# Side-chain swaps in a nanobody directed at acyl carrier protein

The target was acyl carrier protein from Enterobacterales: MSQVTDTAVRDFVKNELPLVTTLFLKKVDVDDQFALQELHEADDLAEMAAKYFSRFNVQSAPFSLENYFPWKTPTLLCRKPINQDKKPLTINMFIESARAGKWLYG

The starting nanobody, numbered sequentially rather than by an antibody scheme, was: QVQLVESGGGLVQPGGSLRLSCAASGFTLSGYINIWVRQAPGKGPEWIAYIKGGYIVDRDDSTKGRFTISRDNAKNTLYLQMTSLKPEDTALYYCARKDPNGPEIDYRGPGTQVTVSS

Modelled complex:
């Protein structure tokens, strides 16, 4: 029931986003709490989200890409986490919103 | 001054391989998003793959598994290794940069032509 739905959402989000590898060509697999903006650009996330809202019958308001981008990317010279001005966008947020039938996070 | 210069294109038979290079000057590639884009005549630009924050993102399913982006930081050069080339891969290939905090590509090279035909 809930686990089957969660798996369906997780698989959808991962499959609707481009393949990501490390610089050494190892596939990157992310957990449900990983900030997707670390790997993906806004257009790809917006396109996936639009399909997600339709596929799982989730009310999209108040979803706004402006809450999640721009996302700051660390330079090679700085390995410490950057303080972000925007919310993380995670697989768990899509899972919880699908359970609720509406986007829960803004 | 910012400059991107591609090389390595040419005429190749189907099934062949090419390695494209993009030499960057006036900035450090690792500080930006580095993108290979192709554009066939009469078609819009397609982002093939990019490097962001130490990760490679492969955007074009039609080239998946055949094209590999890489970067040599010491030479400040971006590469696209292409294998199993098909006539559909015929296009102008160019590299571009995007500020990770900015909205769009701000510089691109003039491109190198890849033509795949028997």
């Amino acid at each position: 029931m809930s686990q089957v739905t969660d798996t369906a959402v997780r698989d959808f989000v991962k499959n609707e986003l481009p393949l990501v590898t490390t610089l050494f060509l190892k596939k990157v697999d992310v957990d449900d709490q990983f900030a997707l903006q670390e790997l993906h650009e806004a257009d790809d996330l917006a396109e996936m989200a639009a399909k997600y809202f339709s596929r799982f019958n989730v009310q999209s308001a108040p979803f706004s890409l402006e809450n999640y981008f721009p996302w700051k990317t660390p330079t090679l010279l700085c390995r410490k986490p950057i303080n972000q001005d925007k919310k993380p966008l995670t697989i768990n947020m899509f899972i919880e919103s699908a359970r609720a039938g509406k986007w829960l996070y803004g | 001054q910012v400059q991107l210069v591609e090389s390595g294109g040419g005429l190749v038979q189907p099934g062949g391989s090419l390695r494209l290079s993009c030499a960057a000057s006036g900035f450090t590639l690792s500080g930006y998003i580095n993108i290979w884009v192709r554009q066939a005549p009469g078609k819009g630009p397609e982002w093939i793959a990019y490097i962001k924050g130490g990760y490679i993102v492969d955007r074009d399913d039609s080239t998946k598994g055949r094209f590999t982006i890489s970067r040599d930081n010491a030479k400040n050069t971006l590469y696209l290794q292409m294998t199993s080339l098909k006539p559909e891969d015929t296009a102008l290939y160019y590299c571009a940069r995007k500020d990770p905090n900015g909205p769009e590509i701000d510089y691109r090279g003039p491109g190198t032509q890849v033509t795949v035909s028997s």

All structures and binding effects described here were computed, and would need to be confirmed by experiment.

## CDR2 and its acidic and hydrophobic partners

The first mutant combined K52Y and D58Y, and its predicted effect on binding was an impairment. In CDR2, Lys52 had formed a salt bridge with target Glu41 and hydrogen bonds to the backbone of Gln37 and His40. Tyr52 kept the Gln37 bond and lay against target Glu38, Leu39, His40 and Thr73, while binder Arg59 took up a pairing with Glu41. Tyr58 retained the backbone bond to target Leu19 and added packing on Leu19 and Thr21, with a hydrogen bond to the latter. Losing the lysine's charge may have outweighed these gains. The starting design remained the incumbent, the best so far and the parent of the next mutant.

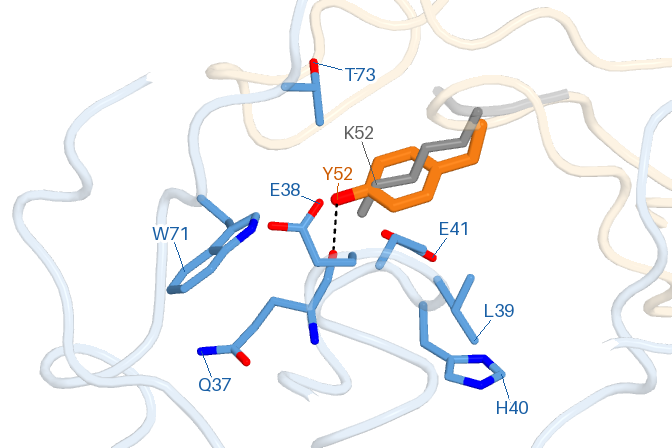
K52Y beside target Gln37 to Glu41, Trp71 and Thr73, with the old side chain in gray, the new one in orange and target residues in blue. Only one of the repeated predictions is pictured each time, with dashes for its possible hydrogen bonds; the text follows the consensus of the predictions, so the two can differ.

In the I56V and R59I mutant, predicted recognition of the target was far poorer, and no reliable complex emerged. Ile56 had paired its backbone with target Thr21 and rested on Leu23, while Arg59 had contacted target Pro18 and formed a salt bridge with Asp44. Valine offers less hydrophobic surface and isoleucine has no charge, so either swap could have contributed.

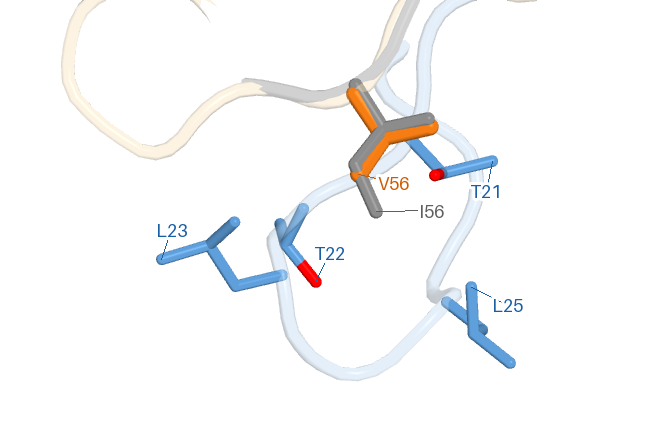
I56V laid onto the earlier design's pose, near target Thr21, Thr22, Leu23 and Leu25.

The I51W and K52N mutant, set against the incumbent, was modelled as a far weaker binder, without a convincing placement on the target. Tryptophan may have been too bulky where Ile51 had met target Leu23. Asparagine, short and neutral, could not have reproduced the salt bridge from Lys52 to target Glu41.

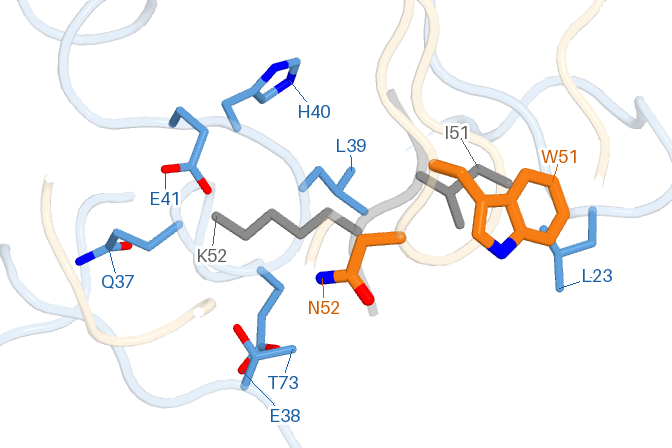
K52N and I51W overlaid on the earlier pose, with target Leu23, Gln37 to Glu41 and Thr73.

Given Y55S and V57F, the nanobody was expected to bind far worse, and its position on the target became uncertain. Tyr55 had covered a hydrophobic patch of target Val20, Val28 and Leu39, with Val57 alongside on target Pro18 and Val20. The swaps removed a ring from one site and added one at the other, plausibly disturbing the fit at both.

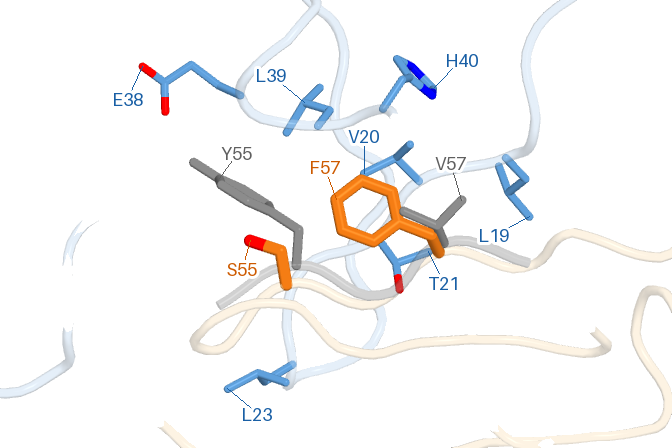
Y55S and V57F overlaid on the earlier pose, near target Leu19 to Thr21, Leu23 and Glu38 to His40.

Pairing Y55S with I56L gave a large predicted impairment, again with no dependable complex. Besides losing the tyrosine ring, this mutant altered the branching of the residue paired with target Thr21. Isoleucine favors an extended backbone more than leucine does, which may have mattered for that pairing.

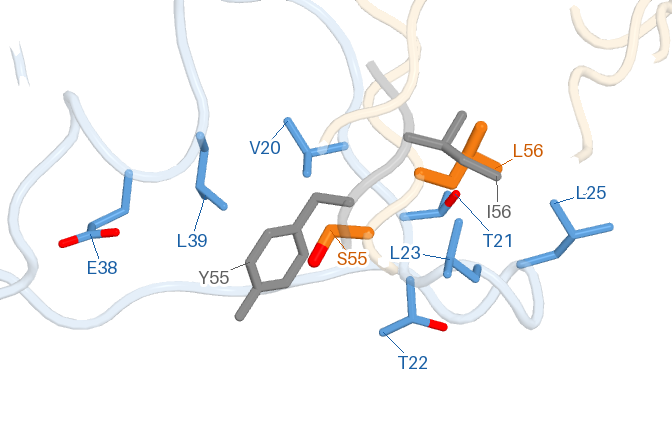
Y55S and I56L overlaid on the earlier pose, near target Val20 to Leu23, Leu25, Glu38 and Leu39.

## CDR2 and the flanking loops

With Y50H and N101R, computed recognition of the target was poorer. Tyr50 had lain against target Glu41 and bonded to its backbone, whereas His50 only grazed it. In CDR3, Asn101 had touched target Lys72, but Arg101 found no lasting partner, perhaps because of their like charges. Binder Lys52 also lost its bond to His40 and its packing on Glu41, and a new salt bridge from Arg59 to target Asp43 apparently did not compensate.

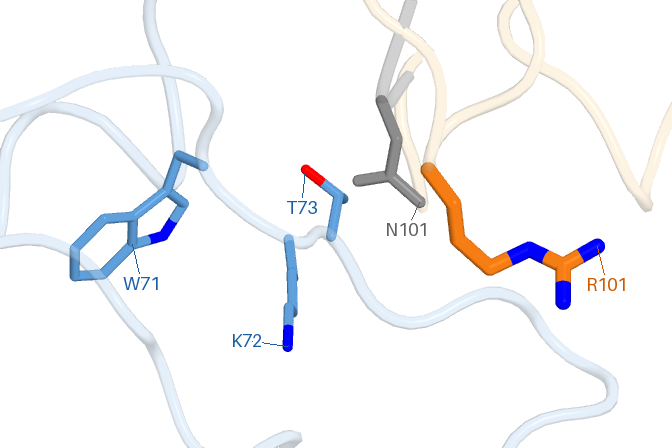
N101R beside target Trp71, Lys72 and Thr73.

The G31D and D58T mutant was a stronger predicted binder than the incumbent. In CDR1, Gly31 had made no regular contact, and Asp31 merely brushed target Thr75 and Leu77. Thr58 preserved the backbone bond to target Leu19, and binder Tyr50 gained a hydrogen bond to target Asp44. Threonine may have suited the neighborhood of a leucine better than a carboxylate did, but the contacts did not establish which swap helped. Both were carried forward in the new incumbent.

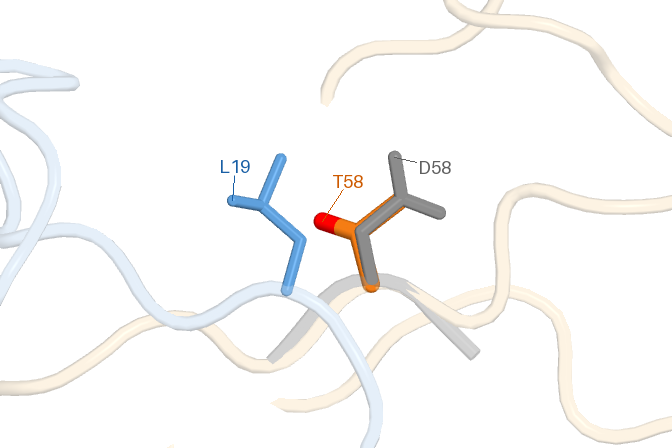
D58T beside target Leu19.

Given G54R and N101D, the nanobody was expected to bind about as well as before. Gly54 had lightly touched target Thr22 and Leu23, and Arg54 made a main-chain hydrogen bond with Leu23, an interaction that does not require an arginine side chain. Asp101 stayed against target Lys72 and added a bond to the Thr73 backbone. The extra bonds brought no clear benefit, and neither swap was kept.

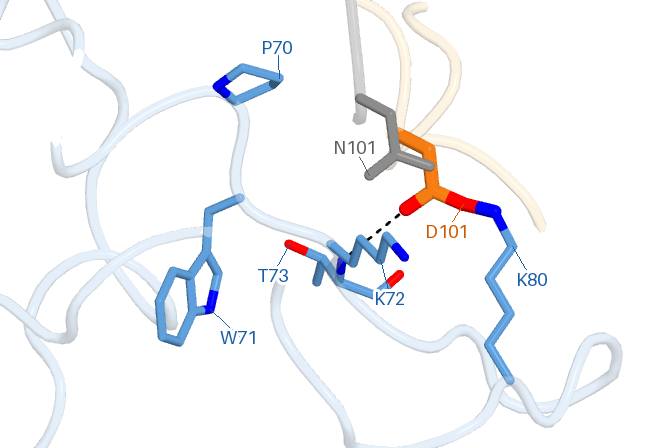
N101D among target Pro70 to Thr73 and Lys80.

E104G alone was a probable wash for predicted binding. Neither the CDR3 glutamate nor the glycine replacing it held a persistent contact with the target, which was consistent with the outcome. The incumbent was unchanged.

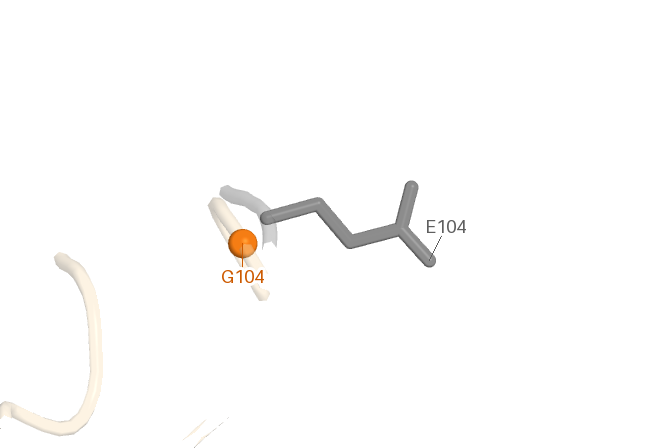
E104G, with no target residue close enough to be drawn.

## The hydrophobic patch and the target's Glu41 loop

In the K52M and Y55G mutant, modelled recognition was far poorer, and no trustworthy binding mode was found. Methionine approximates the length of Lys52 but lacks the charge that paired with target Glu41. Glycine left no side chain to cover target Val20, Val28 and Leu39. Since both kinds of contact were removed together, their shares of the loss were unknown.

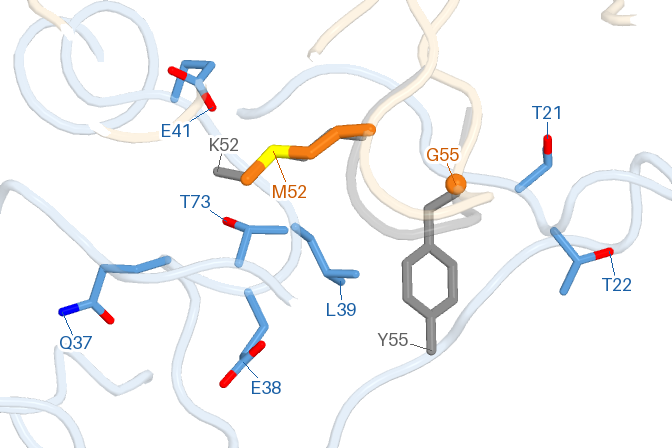
K52M and Y55G overlaid on the earlier pose, with target Thr21, Thr22, Gln37 to Leu39, Glu41 and Thr73.

Set against the incumbent, the Y50D and Y55R mutant was a far weaker predicted binder that could not be placed with confidence. Tyr50 had contacted target Glu41 and Asp44, both of which would tend to repel an aspartate. Arginine at 55 put a charge where tyrosine had met the hydrophobic patch, so each swap was a plausible mismatch.

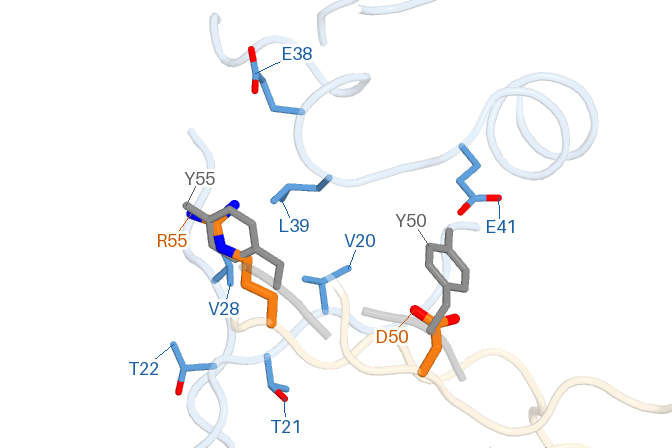
Y55R and Y50D with target Val20 to Thr22, Val28, Glu38, Leu39 and Glu41.

With D31N and I56F, the nanobody was expected to bind far worse, and the modelled complex was unreliable. Asp31 had only skimmed the target, whereas Ile56 had both paired with target Thr21 and packed against Leu23. Crowding by the phenyl ring was therefore the likelier cause, although I56F was not tested alone.

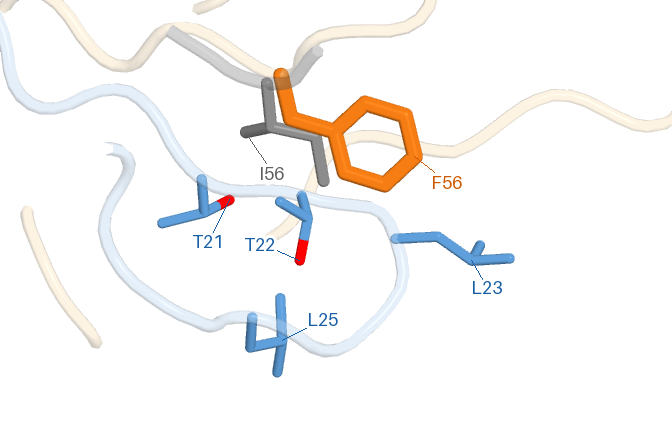
I56F beside target Thr21, Thr22, Leu23 and Leu25.

D31N together with Y55I amounted to a predicted impairment. Asn31 settled against target Leu77, and Ile55 still reached target Val20 and Leu39 but no longer Val28. Binder Tyr50 lost its bond to target Asp44, and Lys52 its bonds to the target backbone. Hydrophobic character at 55 may not have been enough without the reach of the ring.

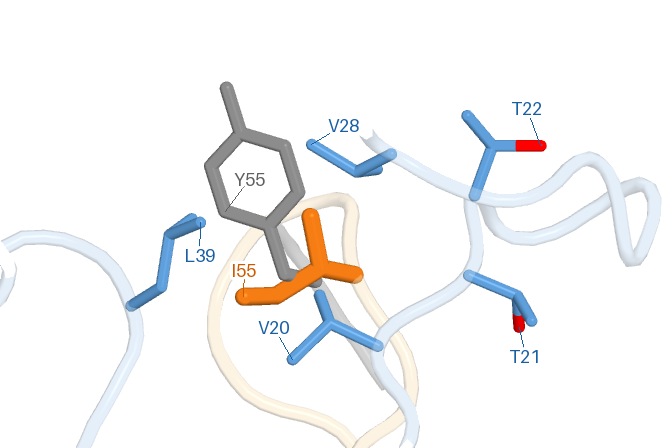
Y55I among target Val20, Thr21, Thr22, Val28 and Leu39.

In the K52W and K98Y mutant, computed recognition was far poorer, with no credible bound arrangement. Lys52 in CDR2 and Lys98 in CDR3 had each formed a salt bridge with target Glu41. The aromatic replacements removed both charges and added bulk, which probably left that carboxylate poorly accommodated.

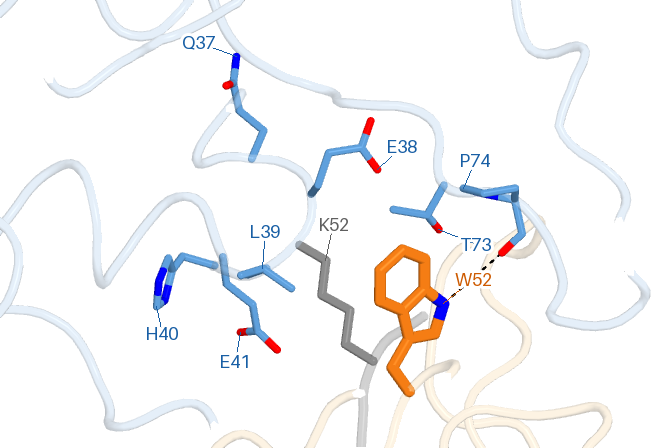
K52W near target Gln37 to Glu41, Thr73 and Pro74.

The single Y55S mutant was a weaker predicted binder than the incumbent. Serine made only glancing contact with target Val20, Thr21 and Leu39, and binder Lys52 lost its His40 bond and its packing on Glu41. This isolated the value of Tyr55, whose ring seemed to support the neighboring contacts as well as cover the patch. The loss was milder than when Y55S had accompanied V57F or I56L, suggesting that those swaps added harm, albeit on an earlier parent.

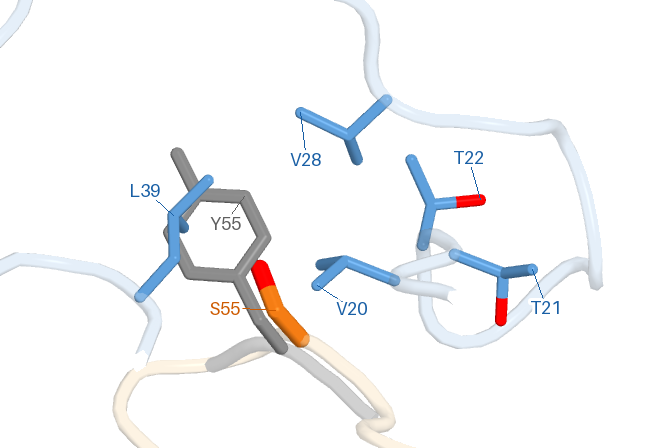
Y55S among target Val20, Thr21, Thr22, Val28 and Leu39.

## CDR1 and CDR3

Given I33V and P100K, the nanobody was expected to bind much as the incumbent did, and neither swap was retained. Val33, like isoleucine, scarcely reached target Glu41. Lys100 exchanged the proline's packing on target Thr73 for a bond to the Pro74 backbone. Binder Arg59 gained a salt bridge with target Asp43 while Tyr50 and Lys52 lost hydrogen bonds, so gains and losses may have cancelled.

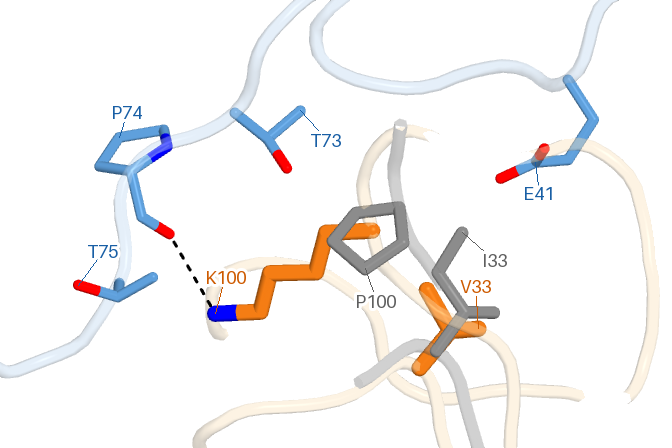
P100K and I33V with target Glu41, Thr73, Pro74 and Thr75.

S30I was predicted to be a wash and was not kept. Serine and isoleucine both rested on target Leu76, and binder Lys52 lost its packing on target Glu41. A larger hydrophobic side chain seemed to offer no net advantage at this CDR1 position.

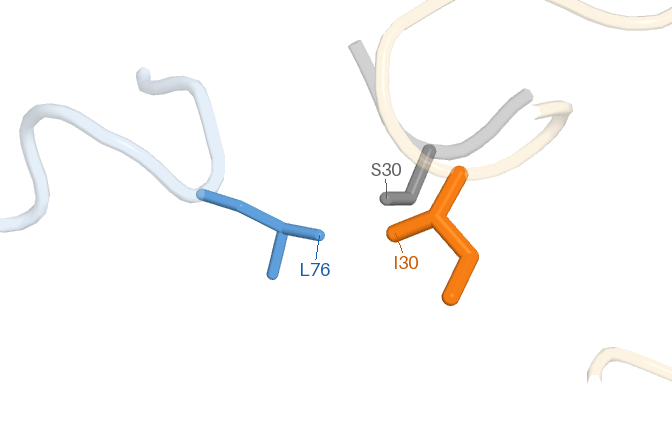
S30I beside target Leu76.

In the I33T and E104G mutant, predicted recognition was far better, and it became the incumbent. Where Ile33 had hardly met target Glu41, Thr33 packed against it and formed a hydrogen bond. Position 104, previously out of contact, now bonded through its backbone to target Asp43, which framework Trp47 also contacted. Binder Lys52 added packing on target Glu38 and His40 but lost its His40 bond, Lys98 gave up its salt bridge with Glu41, and Asn101 left target Lys72.

Because E104G alone and the Val33 mutant had changed little, the threonine hydroxyl was a likely contributor. The new Gly104 contact, however, suggested cooperation, with removal of the glutamate perhaps letting CDR3 approach the acidic Asp43.

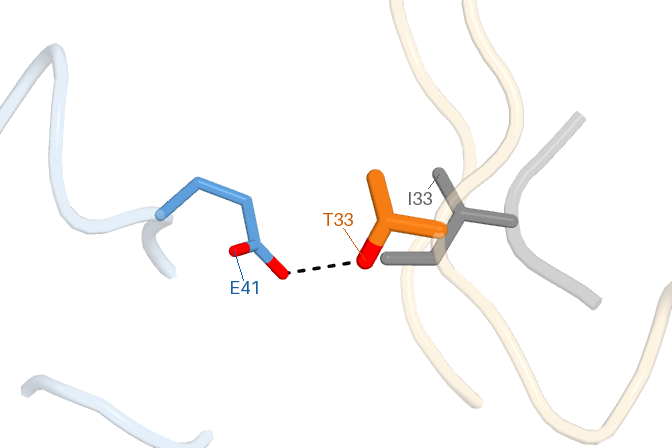
I33T beside target Glu41.

## The edge of the target's strand

The T58H mutant, compared with the incumbent, was a stronger predicted binder and replaced it. His58 kept the backbone bond to target Leu19, packed against Leu19 and Thr21, and hydrogen-bonded to Thr21. Binder Ile51 regained contact with target Leu23, while Arg59 lost a salt bridge with target Glu47. The polar ring appeared to reinforce the backbone pairing with side-chain contacts. Tyr58 had made the same contacts in the first mutant, which pointed to K52Y as the likelier cause of that earlier loss.

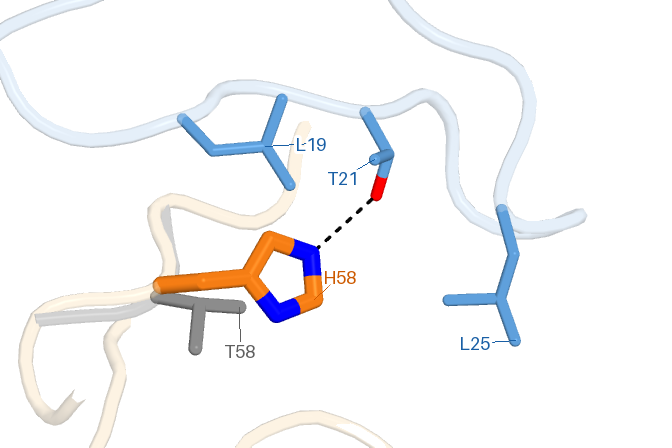
T58H beside target Leu19, Thr21 and Leu25.

## The interface as a whole

The best design carried G31D, I33T, D58H and E104G, and was predicted to bind far better than the starting nanobody, through a confidently modelled interface. Its sequence was: QVQLVESGGGLVQPGGSLRLSCAASGFTLSDYTNIWVRQAPGKGPEWIAYIKGGYIVHRDDSTKGRFTISRDNAKNTLYLQMTSLKPEDTALYYCARKDPNGPGIDYRGPGTQVTVSS

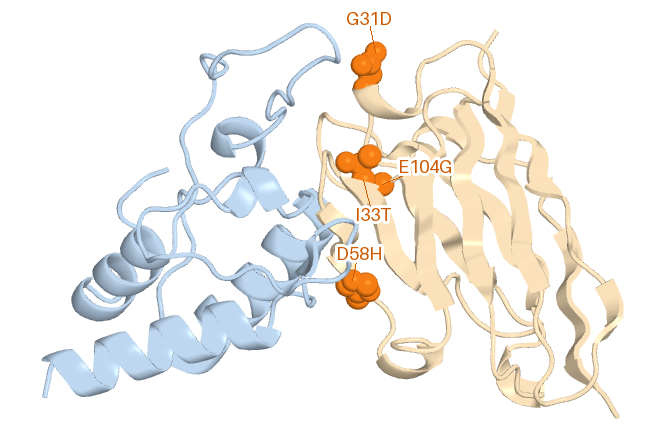
The whole final complex, with the target in pale blue, the binder in pale orange and side chains that differ from the start as orange spheres.

The predictions favored a CDR2 whose backbone, at positions 54, 56 and 58, paired with target Leu23, Thr21 and Leu19. Along this segment they favored tyrosine at 55 to span target Val20, Val28 and Leu39, and a ring capable of hydrogen bonding at 58. The aliphatic Ile51, Ile56 and Val57 seemed best left alone, though each was changed only in double mutants.

Facing the target's acidic Glu41, Asp43 and Asp44, the preferred binder offered positive charge at 52, 59 and 98 and hydroxyl groups at 33 and 50, with glycine at 104 accompanying Thr33. Positions 30 and 100 tolerated the swaps tried without evident gain. The predictions argued against shrinking Tyr55 and, on the evidence of paired swaps, against reshaping Ile56, adding bulk at 51 or 57, replacing Tyr50, or stripping positive charge from the residues that met the acidic surface.